A methionine in a helix near the target's C-terminus lay at the center of the binding site, with the nanobody's CDR3 loop resting against it. The target was the UPF0235 protein Loa_00569 from Legionella, or possibly one domain of it.

Target sequence: MNKPPWLKVYPHYVTLQIKVKPGSKENQISIESSGQQLLLSLQAAACEGKANKMLIKYLAKRLRVQQKDILIQIGKESRNKVIRILTEDRNQEQIVEWLMTNIAIK

Starting nanobody: QLQLVESGGGLVQAGGSMRLSCAASGSISNKAMGWHRQAPGKQRELVAAIYGDDTNYDDSVKGRFTISRDNTKNTVYLQMNSLKVEDTAVYYCARAVLRGGEVYWYWGQGTQVTVSS

The two are predicted to dock like this:
């Protein structure tokens, strides 16, 4: 059974386990080599405030959700983060389908 | 009851081409669909996926395999070109499923693809 360990689905939100790599050439999301986390490469410098702002902006754009619906639940000052994305019924399925298509292949 | 039925597998010579089909029992137009494969002694791996206009491929098949869909026929295809012996595997059509807060791939029965040198 191929279940992504970095994704949990709850009635009104989903959570993503993410490792952030700041100072990258381009913004990119992939699966970290262990398969346990997403790897989020960001152009923003290692300054935590800038990386967190870019993380929220990038995810909101890719998942077509509002920035206000993306919360750094755990690890605000760490490269290892748990991100909560507030969802409604219809957009929850879209977010899950997008993640399974665009992220699940290394 | 979701049903995924793969077809089009068989024996093919290295360098050759083959097209796999997957008939789904329901609409696929807003669903993530994919192709997994499992070679002998290896873990099952996702090699191609499609959702709407988005496609993604494993590096080992990029440029050689193309996933596509026909929403009017509820069918997903895998066009496989420049086949290599290491592409030999059982190929499974797959659909992402959410149940009980868990997301996973649901697979069909599979179709054997054998690439001979």
């Amino acid at each position: 059974m191929n279940k992504p360990p970095w994704l949990k689905v709850y009635p009104h939100y989903v959570t993503l386990q993410i490792k952030v790599k700041p100072g990258s050439k381009e913004n990119q999301i992939s699966i970290e080599s262990s398969g346990q986390q997403l790897l989020l490469s960001l152009q923003a410098a290692a300054c935590e405030g800038k990386a967190n702002k870019m993380l929220i902006k990038y995810l909101a754009k890719r998942l077509r959700v509002q920035q206000k619906d993306i919360l750094i639940q755990i690890g605000k000052e760490s490269r290892n983060k748990v991100i909560r994305i507030l969802t409604e019924d219809r957009n929850q399925e879209q977010i899950v389908e997008w993640l399974m298509t665009n992220i699940a292949i290394k | 009851q979701l049903q995924l039925v793969e077809s089009g597998g068989g024996l093919v010579q290295a360098g050759g081409s083959m097209r796999l089909s997957c008939a789904a029992s329901g609409s696929i137009s807003n669903k993530a669909m994919g192709w997994h494969r499992q070679a002998p002694g290896k873990q099952r791996e996702l090699v191609a996926a499609i959702y709407g206009d988005d496609t993604n491929y494993d590096d080992s098949v990029k440029g050689r395999f193309t996933i596509s869909r026909d929403n009017t026929k509820n069918t997903v295809y895998l066009q496989m070109n420049s086949l290599k012996v290491e592409d030999t595997a059982v190929y499974y059509c797959a659909r992402a499923v959410l149940r009980g807060g868990e997301v996973y791939w649901y697979w069909g029965q599979g179709t054997q693809v054998t690439v001979s040198s």

All structures were predicted, and each swap's effect was judged from the computed interface rather than measured. Numbering ran sequentially along each chain, with no antibody scheme, and every swap was in the binder.

That methionine, target Met100, met binder Ala96, Val103 and Trp105. CDR1 and CDR2 covered target Glu93, Glu97, Trp98 and Thr101 on the same helix, while CDR3 also reached the target's N-terminal tail and the strand carrying Val9.

The first design paired A32D with A96G and was predicted to be very harmful. Binder Ala32 had rested on target Glu97 and hydrogen-bonded to it through its backbone, while Ala96 had touched Met100. No reliable pose emerged. An acid beside Glu97 could have been repelled, and glycine removed a packing methyl group, but the two effects could not be separated.

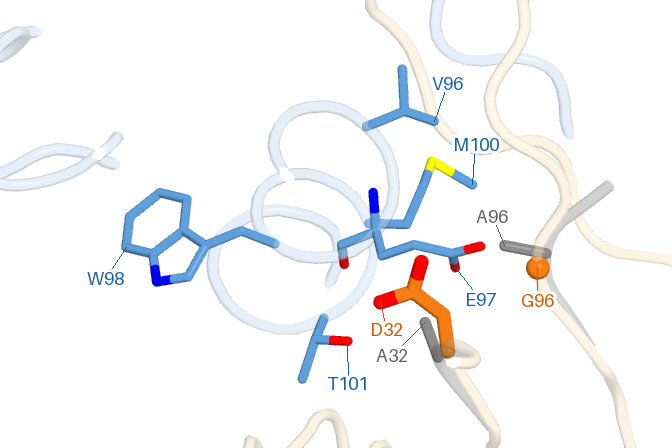
A32D and A96G laid onto the earlier pose near target Glu97 and Met100, with old side chains gray, new ones orange and target residues blue. These views use one predicted model apiece and draw its polar contacts as dashes; the description keeps to bonds found in a majority of the models.

Together, A49I, Y51R, L98H and Y104V were computed to be strongly unfavorable. In CDR2, Ala49 had touched target Thr101, and Tyr51 had spanned Glu97, Trp98 and Thr101. In CDR3, Leu98 had met target Val9, and Tyr104 the N-terminal tail. With so much altered and no dependable pose, no single swap could be blamed.

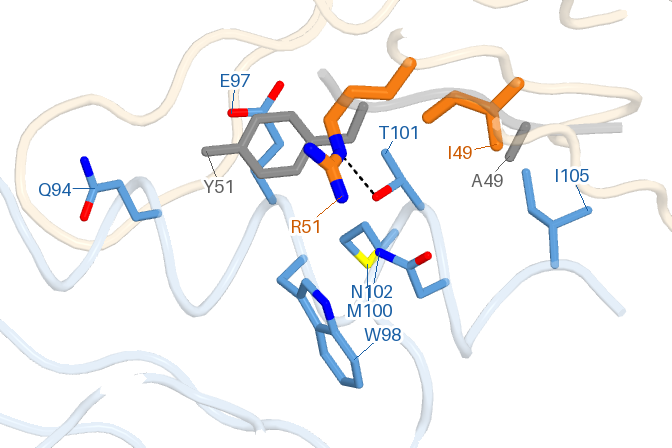
Y51R and A49I near target Glu97, Trp98 and Thr101.

Y57F was predicted to be harmless but brought no gain, so it was not kept. Either ring at this CDR2 position only grazed target Ile105, suggesting that the hydroxyl contributed little.

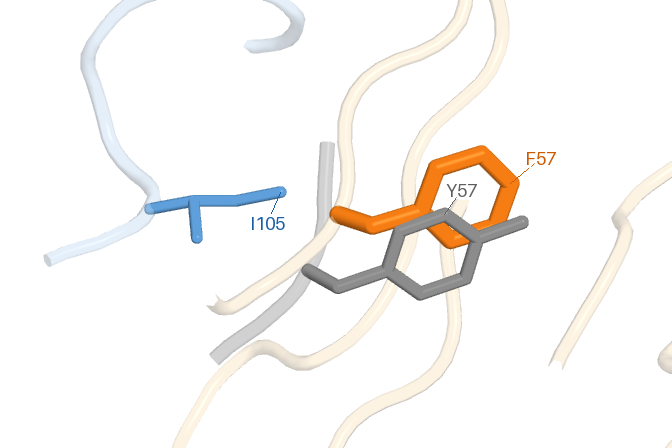
Y57F beside target Ile105.

The swap V103I was computed to be unfavorable. Binder Val103 had nestled among target Leu7, Val96 and Met100. Isoleucine was also hydrophobic, so its extra carbon may have crowded the spot, although the new pose was too uncertain to show this.

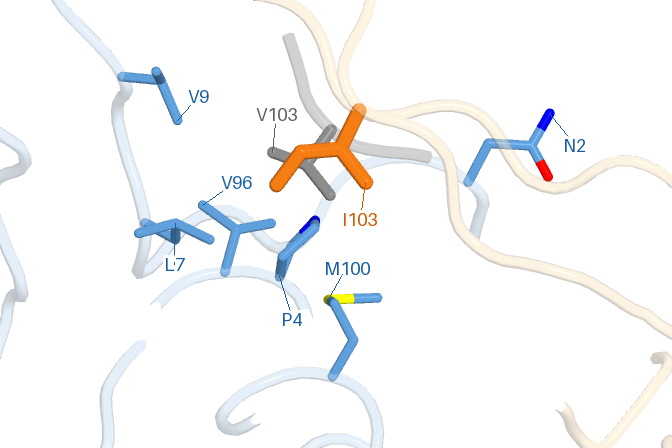
V103I among target Leu7, Val96 and Met100.

A design with K31N, I50Y, G101I and V103F was predicted to be very harmful. Binder Lys31 had formed a salt bridge with target Glu93, Ile50 had brushed target Thr101, and Gly101 had shared a backbone hydrogen bond with target Val9. The variant could not be placed reliably. Losing the charge and adding bulk at binder position 103 were both plausible causes.

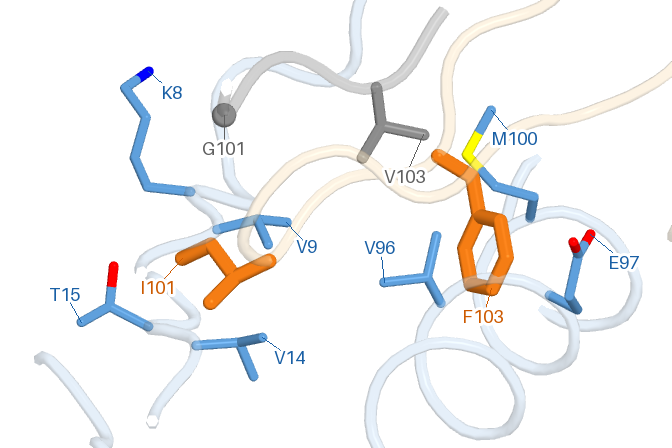
V103F and G101I laid onto the earlier pose near target Val9, Val96 and Met100.

L98V was computed to be favorable and replaced the start as the best design so far. This CDR3 side chain lay against target Val9 both before and after. The shorter valine may have fitted more easily, but the contacts did not explain the gain.

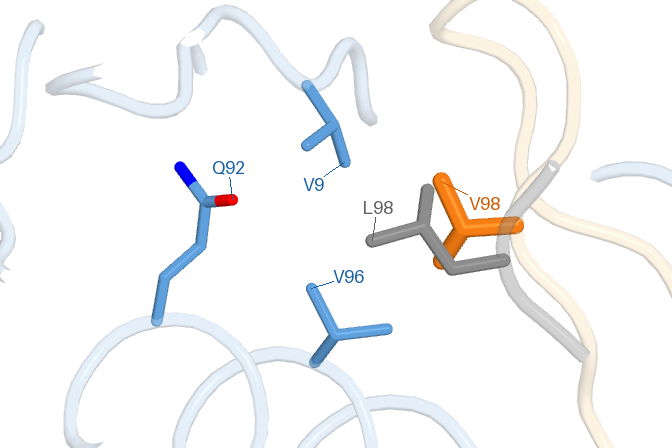
L98V near target Val9, Gln92 and Val96.

Adding D58N, V97I, R99S and V103A was predicted to be helpful, and all four were carried forward. Binder position 58 still skimmed target Ile105 and Lys106, and binder positions 97 and 99 made no lasting contact. Ala103 sat lightly where valine had pressed in, and binder Val98 now reached target Val96. Binder Asn56 shifted its hydrogen bond from the backbone of target Asn102 to the side chain, while binder Glu102 lost a salt bridge to Lys8. A smaller residue at 103 may have let CDR3 settle, though that swap was never tested alone.

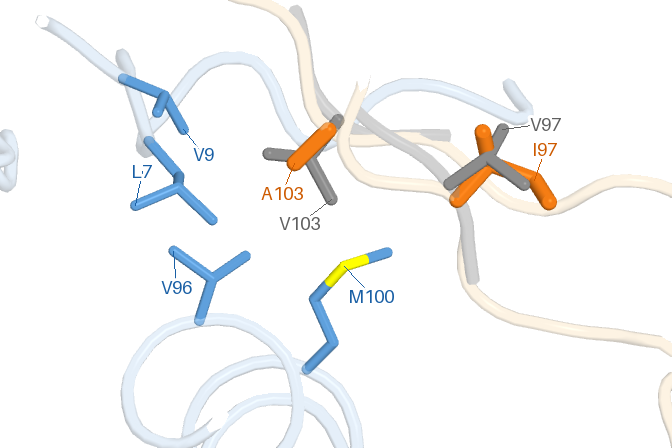
V103A and V97I with target Leu7, Val9, Val96 and Met100.

The combination of A32K, Y51R, N56T and E102R was computed to be strongly unfavorable. Binder Arg51 traded broad aromatic packing for a salt bridge to target Glu97, and Lys32 lay against the helix without alanine's backbone hydrogen bond. Thr56 touched target Ile105 but gave up the bond to Asn102. The salt bridges from binder Glu102 to Lys3 and from binder Lys31 to Glu93 also disappeared. The new ion pair apparently could not repay these losses.

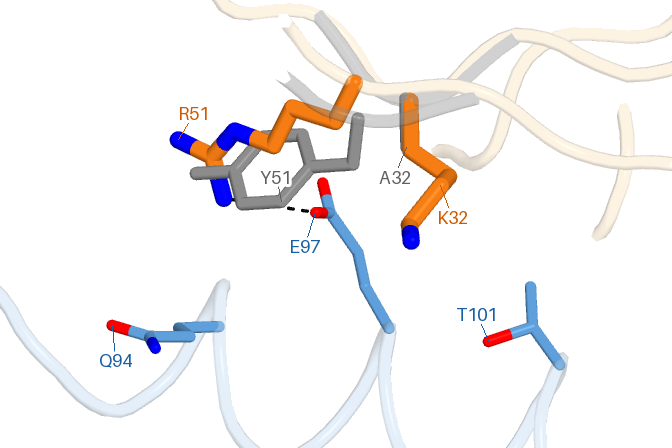
Y51R and A32K near target Glu97 and Thr101, with the old binder laid onto the new pose.

G100N was computed to be neutral and was set aside. Neither glycine nor asparagine at this CDR3 position stayed in contact with the target.

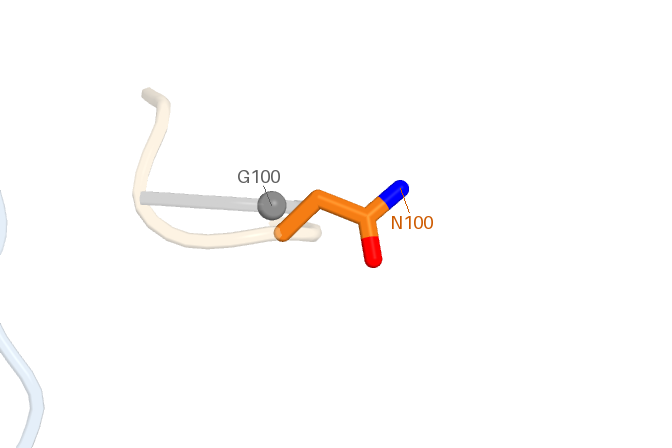
G100N, with no target residue close enough to be drawn.

Making K31M, A49Y, I50K and N58W at once was predicted to be very harmful. Binder Trp58 gained packing against target Thr101, Ala104 and Ile105, and Tyr49 still met Thr101. However, Met31 lost the salt bridge to Glu93, Lys50 made no stable contact, Ala32 lost its hydrogen bond, and Tyr51 left target Glu97 and Trp98. The added bulk may have pried CDR1 and CDR2 away from that part of the helix.

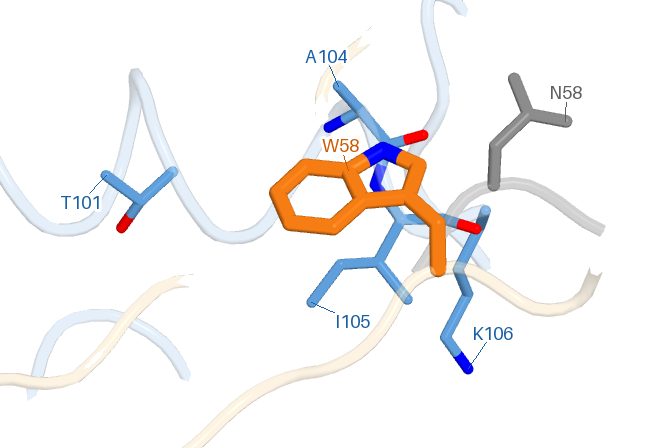
N58W near target Thr101, Ala104 and Ile105.

I50Q with W105R was computed to be highly unfavorable. Binder Ile50 had been marginal at the interface, whereas Trp105 had lain against target Asn2 and Met100 and hydrogen-bonded to Asn2 through its backbone. Replacing that ring with a flexible, charged chain was the likelier cause, but the pose was unreliable and I50Q may have contributed.

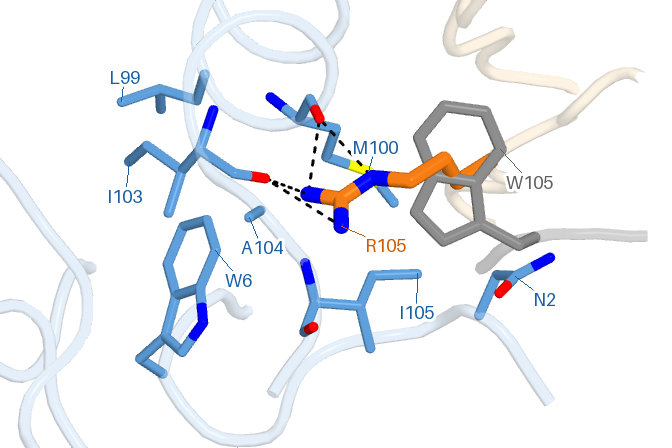
W105R near target Asn2 and Met100.

The pair N58Y and E102D was predicted to be harmful. Binder Tyr58 gained packing against target Lys106, and Asp102 kept the salt bridge to target Lys3 while adding another to Lys8. These seemingly richer contacts did not account for the decline.

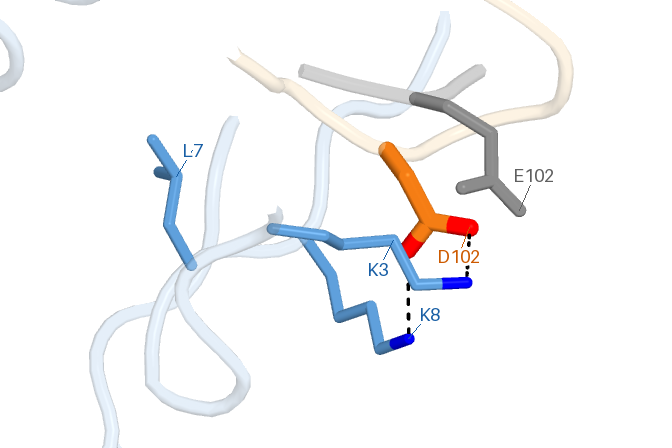
E102D near target Lys3, Leu7 and Lys8.

G100N returned alongside G101Y, and this design was computed to be favorable, becoming the best design so far. Binder Gly101 had by then only brushed target Val9, whereas Tyr101 spread across Val9, Tyr10 and Pro11. Asn100 still made no lasting contact and had been neutral alone, so the gain probably came from the ring covering this largely nonpolar patch.

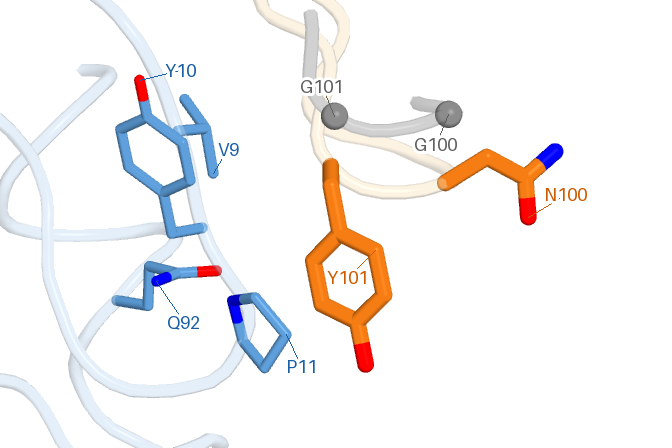
G101Y and G100N with target Val9, Tyr10 and Pro11.

The set A32S, Y51R, N58F and Y104F was predicted to be harmful. Binder Ser32 hydrogen-bonded to target Glu97 and Arg51 formed a salt bridge with it, but the old packing at both positions vanished, as did the bridge from binder Lys31 to Glu93. Phe58 only grazed target Ile105, and Phe104 kept tyrosine's contacts. Every design with Arg51 had fared worse, hinting that the ring mattered, though other swaps always came with it.

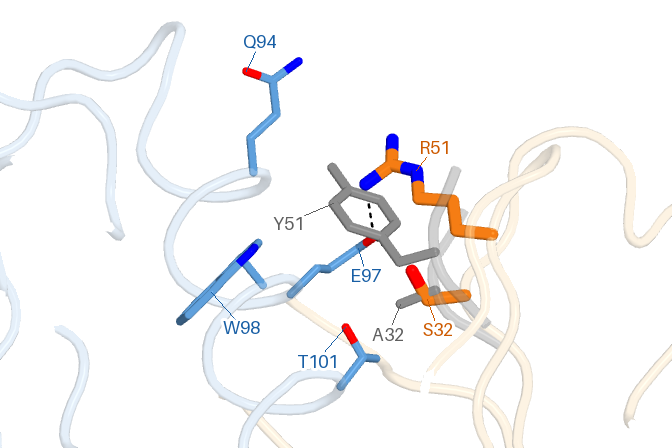
Y51R and A32S near target Glu97, Trp98 and Thr101.

On its own, E102Y was computed to be unfavorable. The tyrosine leaned on target Lys3 but could not replace glutamate's salt bridge. Binder Ala103 gained contact with target Met100, while binder Tyr101 slipped off Pro11. The lost charge, a shift in the loop, or both may have been responsible.

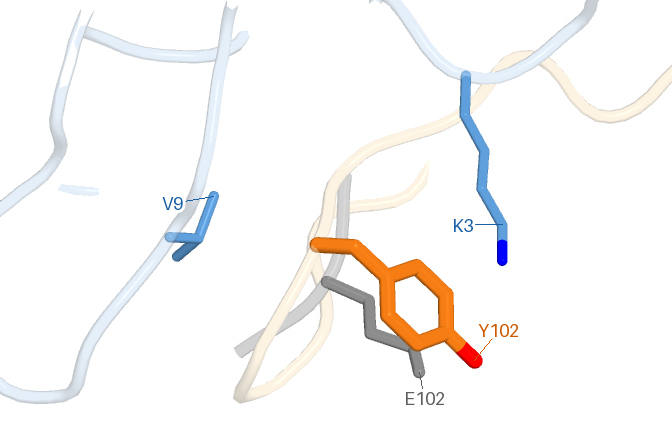
E102Y near target Lys3 and Val9.

A design carrying M33F, N58D, A96V and W105Q was predicted to be very harmful. Binder Ala96 and Trp105 had both rested on target Met100, while Met33 and Asn58 had little or no contact. No trustworthy pose remained, so disruption around Met100 was only a likely explanation.

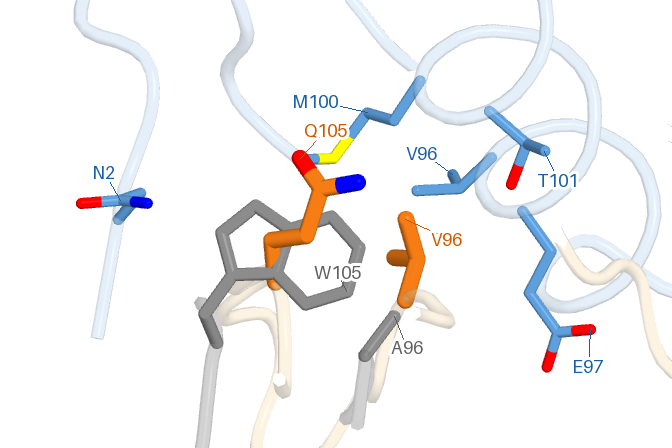
W105Q and A96V near target Asn2, Glu97 and Met100.

N58K was predicted to be helpful and was kept. Where asparagine had skimmed the target's C-terminus, lysine lay along Ile105 and hydrogen-bonded to the backbone of Lys106. Binder Asp59 gained a backbone hydrogen bond with Ile105, and binder Asn56 exchanged its bond to Asn102 for one to the backbone of target Ile103 while also touching Ile105. A long aliphatic chain with a charged tip seemed suited to holding this tail.

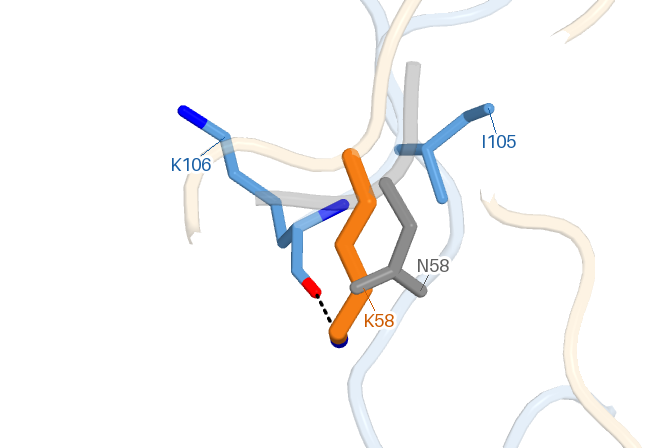
N58K beside target Ile105 and Lys106.

This was the best design overall, computed to be far more favorable than the start and with a confidently predicted interface. Relative to the start, it carried D58K, V97I, L98V, R99S, G100N, G101Y and V103A.

Final nanobody: QLQLVESGGGLVQAGGSMRLSCAASGSISNKAMGWHRQAPGKQRELVAAIYGDDTNYKDSVKGRFTISRDNTKNTVYLQMNSLKVEDTAVYYCARAIVSNYEAYWYWGQGTQVTVSS

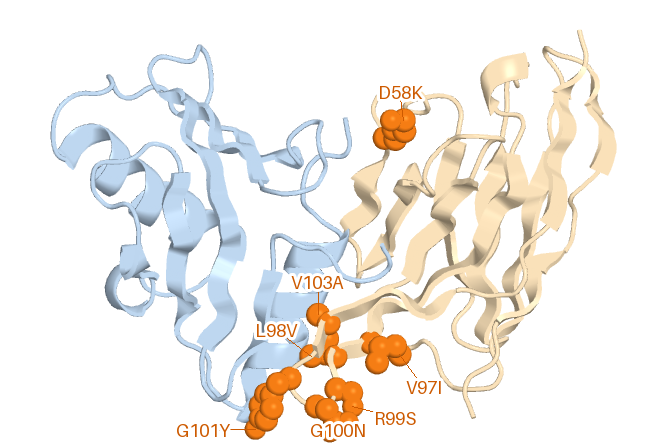
The whole final complex, with the target pale blue, the binder pale orange and side chains that differ from the start as orange spheres.

The predictions favored a binder that covered the target's helix and held both ends of its chain. Along the helix, this meant a positive Lys31 facing target Glu93, small alanines at 32, 49 and 96, an aromatic Tyr51 across Glu97, Trp98 and Thr101, and Trp105 between target Met100 and Asn2. Elsewhere in CDR3, they favored compact Val98 and Ala103, a ring at 101 over target Val9 to Pro11, and glutamate at 102 facing Lys3, with binder Tyr104 and Trp107 against the N-terminal tail. At the target's C-terminus, they favored binder Lys58, supported by Asn56 and Asp59.

They disfavored extra bulk at binder position 103 and replacement of Glu102. On the weaker evidence of combined swaps, they also disfavored charged residues at 32, arginine at 51, aromatic rings at 58 and polar replacements for Trp105. A new salt bridge was no guarantee of better predicted binding, especially where it displaced existing packing.